# Interface mutations in a minibinder against a DUF2948 domain-containing protein

The target was a DUF2948 domain-containing protein from Alphaproteobacteria.

Target sequence: MDIIKLHLFGKDDEDYNVLSSLIQDAAVPISEIKFELIRKQFIIVCSRYVWENKVRNKESMRVVSGVCFDNVLKVKKKNFPPKNSQHILNFLTAKRKENYVELIFSGEIIIKLEGNMISFRIDDLNKEWPTIFSPSHNLN

Starting binder sequence: QSEADKKIEEFLSGDSGLAKFLYKQMEALVKKAEKDGDDKKVLEPKEHLLEALEQIKKFHEKHPGSSDLDDDQ

Predicted starting complex, target first:
Amino acid sequence: MDIIKLHLFGKDDEDYNVLSSLIQDAAVPISEIKFELIRKQFIIVCSRYVWENKVRNKESMRVVSGVCFDNVLKVKKKNFPPKNSQHILNFLTAKRKENYVELIFSGEIIIKLEGNMISFRIDDLNKEWPTIFSPSHNLN
Amino acid sequence: QSEADKKIEEFLSGDSGLAKFLYKQMEALVKKAEKDGDDKKVLEPKEHLLEALEQIKKFHEKHPGSSDLDDDQ
């Protein structure tokens, strides 16, 4: 069976809890974060740890995933690194509110997506691959 | 020098910030496999890396956008 088949759509609070669990501690380079206003799409590409393998008692794996948020009208930032930096963000959680979604990263970095009924789609882009870089239980 | 090596160098010199991260992951995995004498756990590491980089490129082509979030007003 092909294990690079993660393709999920979500829009409600429980879906955002699932998203947060899937991309917890994902490595997100700032150069892989993009916004397209005409399409109302906010895009993240990241290297995520395959947490579902831990539940299945399988080897530690990583996979590259794309996350597309739809119906995004405006993007705001807090503590975001300079544009020319080569920072890689560590994803912590996504919190859904009535008129926005907060993407929260380590270091008190927050991206706020404003819009009505912001939905998301997450897709694994490649085959998962062995890793020796497990998410740090001591994120420092 | 192989064609995979040349393509990987192109990605590393470009705008893909994930390329450097993935390359370091591949490099560390291969080095550990060699140290442990278990080369079969890491089959075709450069081909896997290149596939990931190509899929990232395809994803961005399908989803164009600006990484300049400072103009989000």

All structures and effects on binding described here were computed, not measured.

## Helix 2 and the end of helix 3

The first mutant carried L29V in binder helix 2, where leucine rested on the target's Trp129 and Pro130. The mutation was expected to hurt binding severely, so the starting design remained the template, the best design so far. Valine only grazed this patch, probably because it was too short.

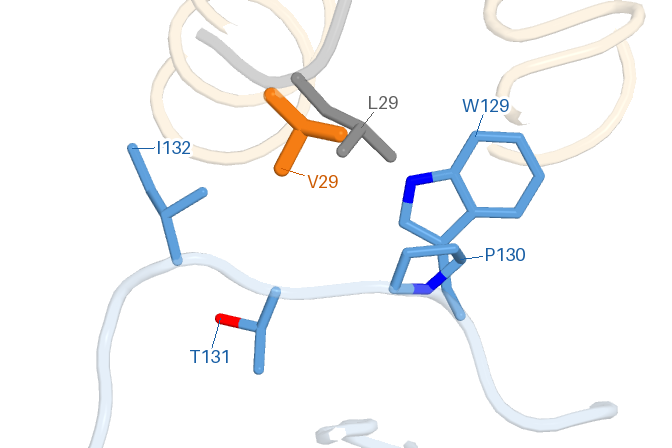
L29V beside target Trp129 and Pro130, with the old side chain gray, the new one orange and target residues blue. Here and below, any dashes link polar atoms that lie close in one sampled model; the text follows the consensus of the predictions, so the two can differ.

H63Y replaced a histidine just beyond helix 3 that lay against target Ile43. It was expected to help, and this mutant became the template. Tyrosine kept that contact, reached target Cys68 and hydrogen-bonded to target Arg121. Its greater reach apparently outweighed a lost salt bridge between binder Asp70 and target Lys77.

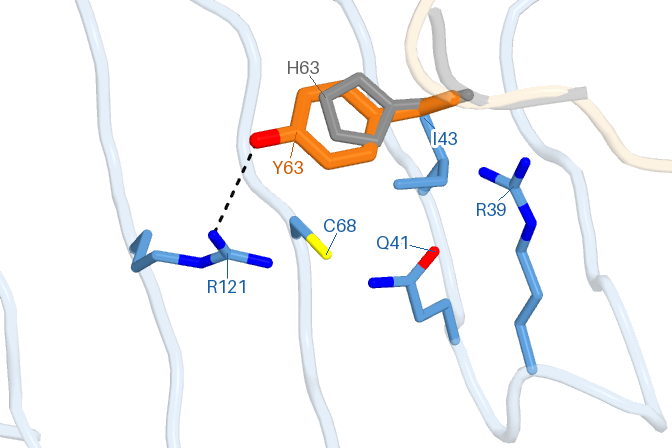
H63Y beside target Ile43, Cys68 and Arg121.

In helix 2, Q25M altered a glutamine that touched target Phe133. This was expected to hurt badly. Methionine added contacts with target Arg62 and Thr131, but binder Leu29 lost target Trp129 and binder Ile56 lost target Val45, suggesting that the wider packing was disturbed.

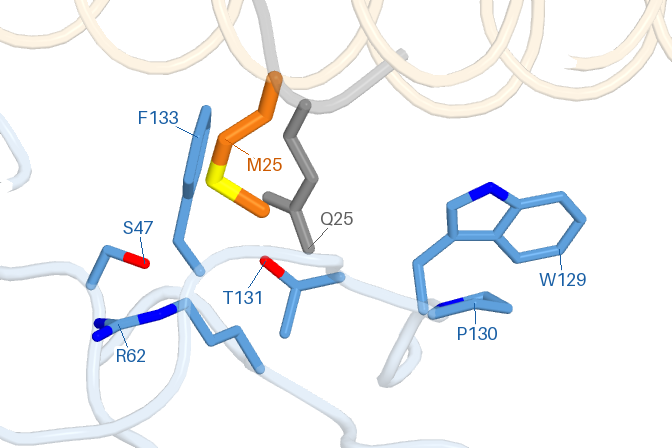
Q25M near target Arg62, Thr131 and Phe133.

A double mutant combined Y63W, at the tyrosine contacting target Ile43, Cys68 and Arg121, with D68E, at a loop aspartate paired with target Lys83. Together they were expected to hurt greatly. Tryptophan retained only the Ile43 contact and glutamate found no stable partner, so either could have been responsible.

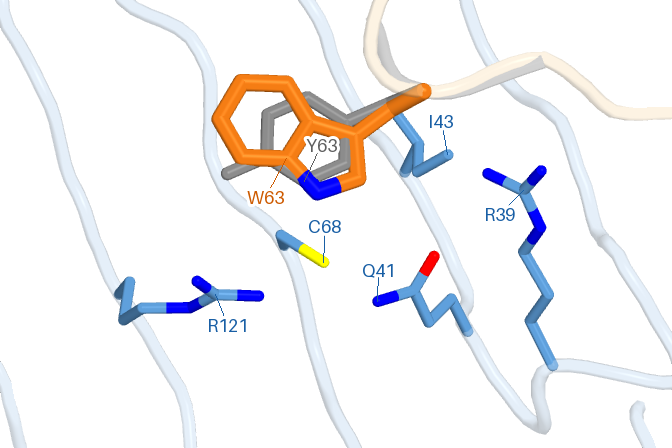
Y63W beside target Ile43, Cys68 and Arg121.

K32F and F59L changed a helix 2 lysine lying on target Ile132 and a helix 3 phenylalanine seated among target Ile43, Val45, Gly66 and Leu125. The pair was expected to hurt severely. The complex could not be modelled reliably, leaving the loss of the ring from this hydrophobic patch as only one possible cause.

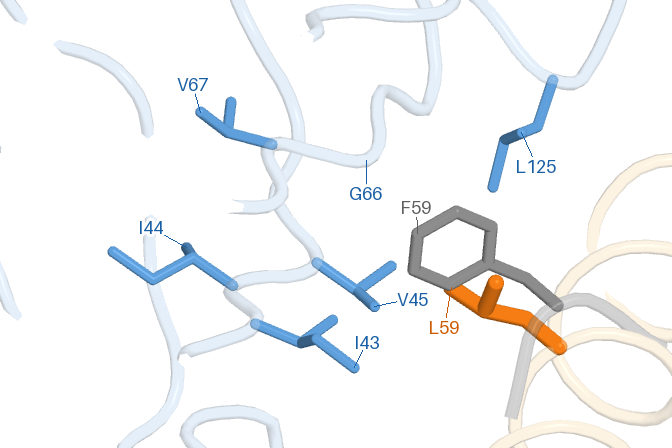
F59L among target Ile43, Val45, Gly66 and Leu125.

F21L removed a helix 2 ring that contacted the target's Ala27, Ser47 and Ile88. Binding was expected to stay much the same, and the template was kept. Leucine touched only Ile88, which suggested that the other contacts were dispensable.

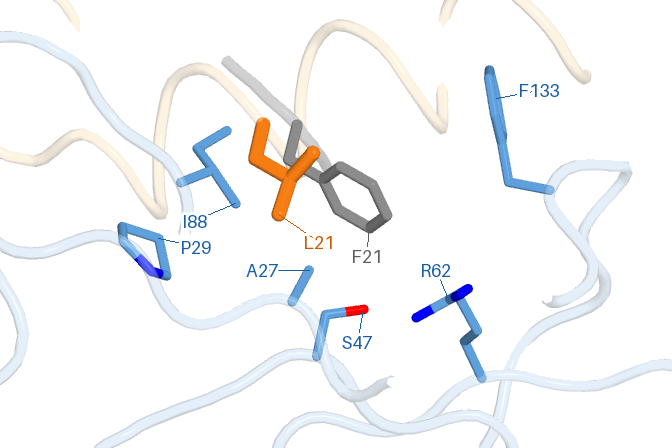
F21L near target Ala27, Ser47 and Ile88.

G65Y put tyrosine in place of a loop glycine that skimmed target Lys34, Phe35 and Glu36. It was expected to hurt sharply. No dependable binding geometry emerged, although a bulky ring may simply have been hard to accommodate there.

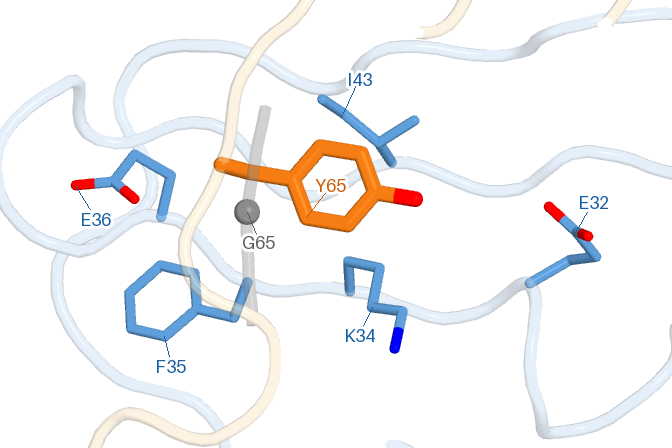
G65Y beside target Lys34, Phe35 and Glu36.

The next mutant paired F21L, at the ring beside target Ile88, with H60Y in helix 3, where histidine hydrogen-bonded to target Glu32 and leaned on target Lys34. The combination was expected to help, and both mutations entered the template. Binder Leu21 again touched only Ile88, while Tyr60 kept the histidine's interactions and added target Val45. Since F21L alone had been neutral, the gain probably came from tyrosine extending onto hydrophobic surface.

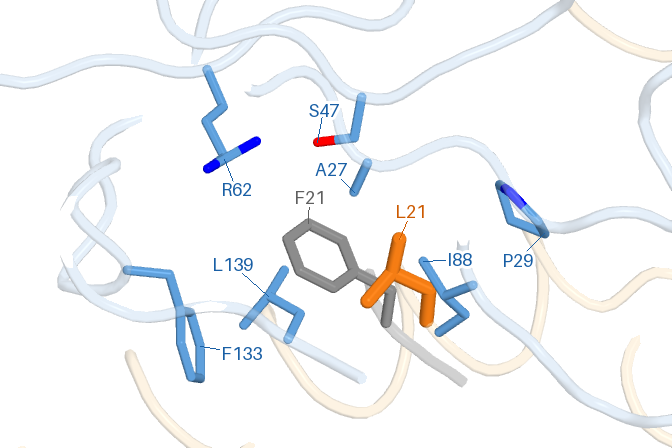
F21L, made alongside H60Y, near target Ala27, Ser47 and Ile88.

## The C-terminal loop and helix 3

G65E introduced a charge at the loop glycine bordering target Lys34, Phe35 and Glu36. It was expected neither to help nor to hurt, and was not retained. Glutamate lay against target Glu36, and the backbone hydrogen bond to target Phe35 passed from binder Ser66 to Ser67. The loop seemed to trade contacts for others of similar value.

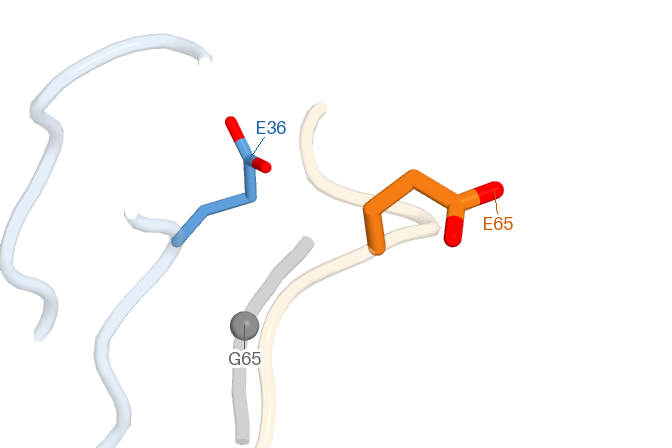
G65E beside target Glu36, with the old binder superimposed on the new pose.

Further along the loop, D71Q replaced an aspartate that only brushed target Lys74, Val75 and Lys76. The mutation was expected to help and was carried forward. Glutamine settled against target Phe35 and Leu37 and hydrogen-bonded to their backbone. Its longer, neutral side chain, able to donate as well as accept hydrogen bonds, plausibly anchored the tail.

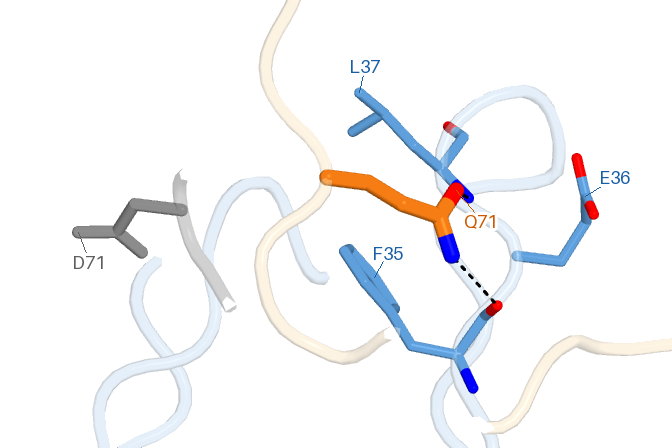
D71Q beside target Phe35 and Leu37, with the old binder superimposed on the new pose.

P45L changed a helix 3 proline that, in this template, scarcely reached target Trp129. It was expected to hurt. Leucine came no closer to packing there, while binder Ala28 and Lys32 lost target Phe133 and Ile132, respectively, perhaps because the helices shifted.

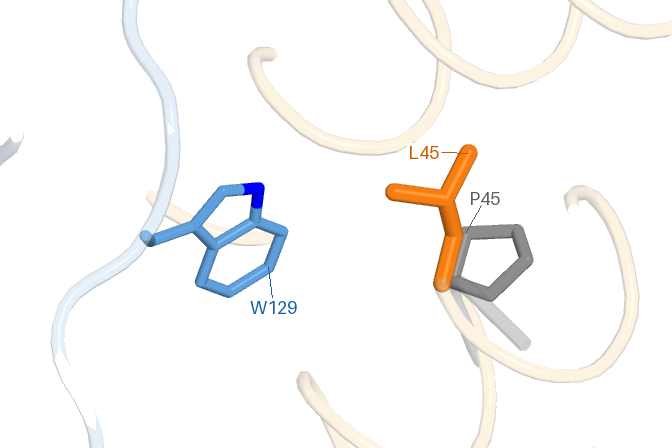
P45L near target Trp129.

Y63P removed the tyrosine spanning target Ile43, Cys68 and Arg121. The substitution was expected to hurt. Proline held only Ile43, and binder Ser66 lost its backbone bond to target Phe35. Both shorter reach and a more constrained loop may have contributed.

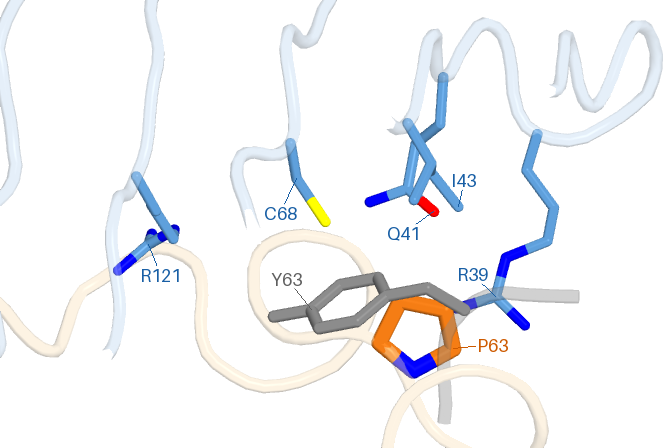
Y63P beside target Ile43, Cys68 and Arg121.

## Helix 2 and the preceding loop

Just before helix 2, S16R replaced a serine hydrogen-bonded to target Glu32. Arginine was expected to hurt. Despite its complementary charge, it lay against the glutamate without a hydrogen bond or salt bridge, suggesting that a short donor suited the geometry better.

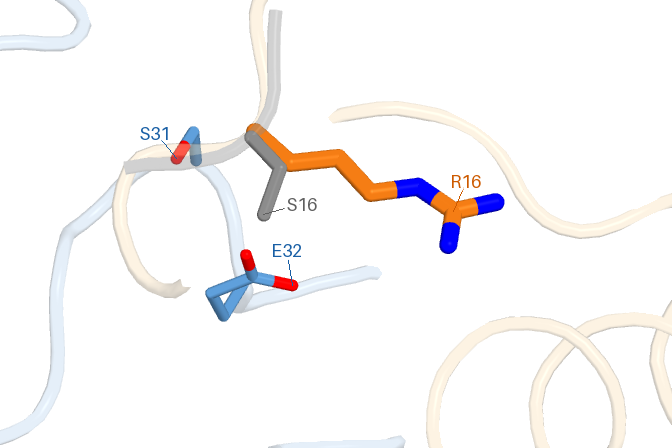
S16R beside target Ser31 and Glu32.

A28I enlarged a helix 2 alanine touching target Phe133, while D70E lengthened a loop aspartate that, in this template, formed a salt bridge with target Lys77. Jointly they were expected to hurt. Isoleucine added target Ile132 and glutamate kept the bridge, but binder Gln71 lost its hydrogen bond to target Leu37. The contacts did not single out either mutation.

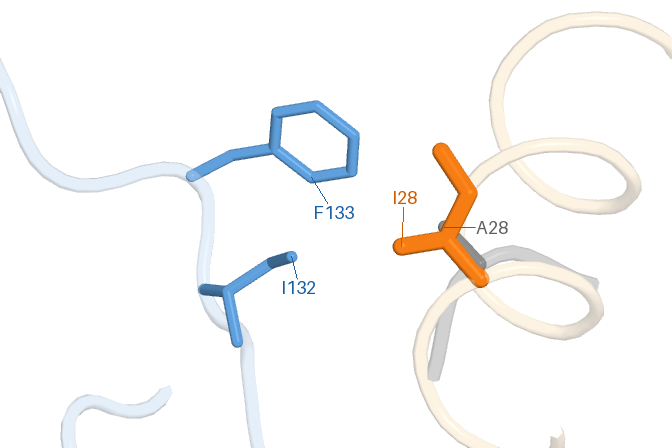
A28I beside target Ile132 and Phe133.

L21A trimmed the helix 2 leucine resting on target Ile88. The truncation was expected to hurt greatly. Alanine hardly reached that residue, and binder Leu29 lost target Trp129. With phenylalanine and leucine both tolerated, the position appeared to need hydrophobic bulk, though not a ring.

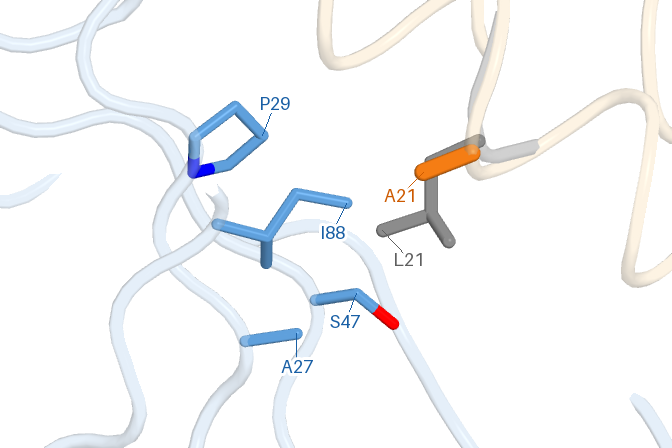
L21A near target Pro29 and Ile88.

L18Y enlarged a helix 2 leucine nestled against target Pro29, Glu32 and Val45. It was expected to hurt severely. Tyrosine added packing with target Cys46 and Val64 and hydrogen bonds to the backbone of target Cys46 and Ser47, but binder Ser16 lost its bond to target Glu32. The contacts alone did not explain so large a penalty, which may have reflected crowding or the cost of burying a hydroxyl.

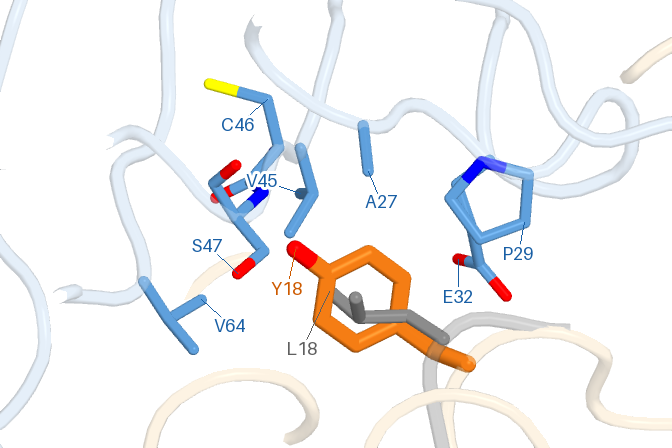
L18Y among target Pro29, Glu32, Val45, Cys46 and Ser47.

## Around the target strand carrying Lys34 and Phe35

S67Y altered a loop serine in glancing contact with target Ile33, Lys34 and Lys83. This mutation was expected to hurt. Tyrosine packed against target Phe35 and took over the backbone bond from binder Ser66, while binder Pro64 lost target Arg39. A similar rearrangement had been neutral in G65E, so the shift alone seemed an insufficient explanation.

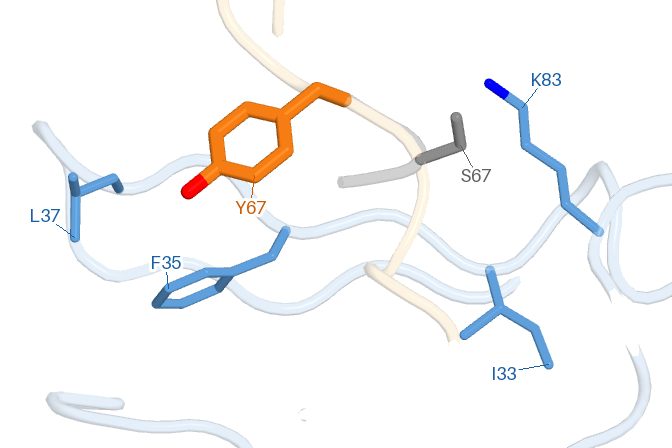
S67Y near target Ile33, Phe35 and Lys83.

Y60G removed the helix 3 side chain that bonded to target Glu32 and covered target Lys34 and Val45. Its removal was expected to hurt badly. Glycine merely skimmed Lys34, and binder Gly17 and Leu18 lost their backbone bonds to target Glu32. The tyrosine had probably supported this network, and glycine may also have loosened the helix.

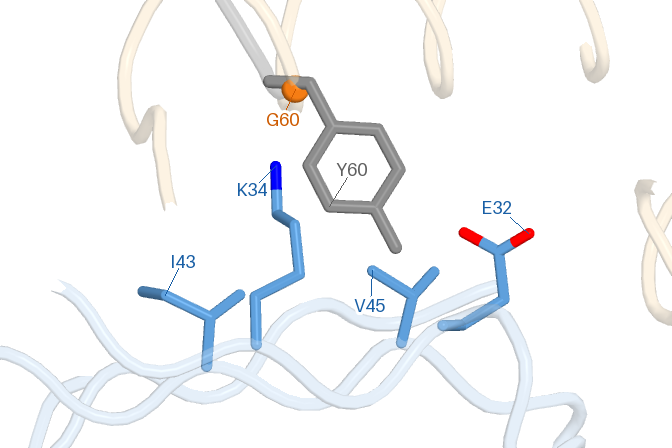
Y60G beside target Glu32, Lys34 and Val45.

S66Y and Q71Y replaced the loop serine whose backbone paired with target Phe35 and the glutamine bonded to target Phe35 and Leu37. Together they were expected to hurt sharply. Binder Tyr66 lay on target Lys34 and Glu36, the backbone pairing moved to binder Ser67, and binder Tyr71 turned to target Lys83. Losing the glutamine anchor was a plausible cause, but neither mutation was tested alone.

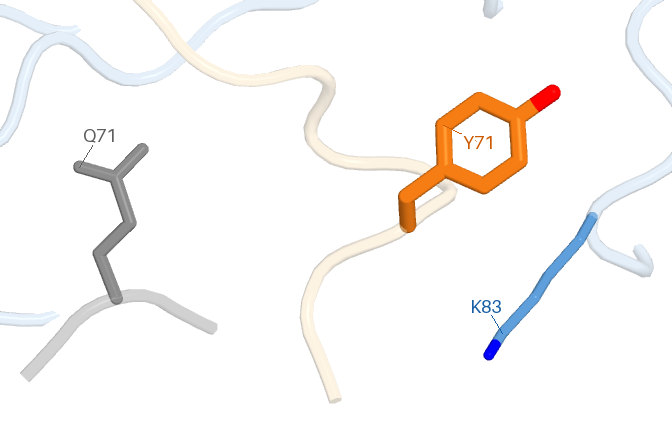
Q71Y beside target Lys83, with the old binder superimposed on the new pose.

## The interface as a whole

The best design carried F21L, H60Y, H63Y and D71Q, which together were expected to help greatly relative to the start.

Final binder sequence: QSEADKKIEEFLSGDSGLAKLLYKQMEALVKKAEKDGDDKKVLEPKEHLLEALEQIKKFYEKYPGSSDLDQDQ

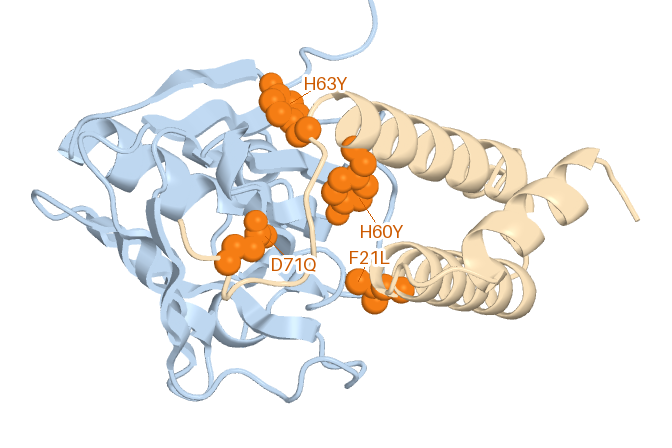
The final complex, with the target pale blue, the binder pale orange and side chains differing from the start as orange spheres.

The predictions favored a hydrophobic face on helix 2, with binder Leu18 against target Pro29 and Val45, leucine or phenylalanine at position 21 against target Ile88, and binder Leu29 against target Trp129 and Pro130. Binder Phe59 covered target Ile43 and Val45, although its contribution was never isolated.

Around this core, they favored side chains that combined packing with hydrogen bonding: tyrosine at 60 for target Glu32, tyrosine at 63 for target Arg121, and glutamine at 71 for the backbone of target Phe35 and Leu37. Serine was preferred to arginine at 16. They disfavored truncating binder Leu21, Leu29, Tyr60 or Tyr63, introducing methionine at 25 or leucine at 45, and placing tyrosine at 18, 65 or 67, even where the new side chain added contacts.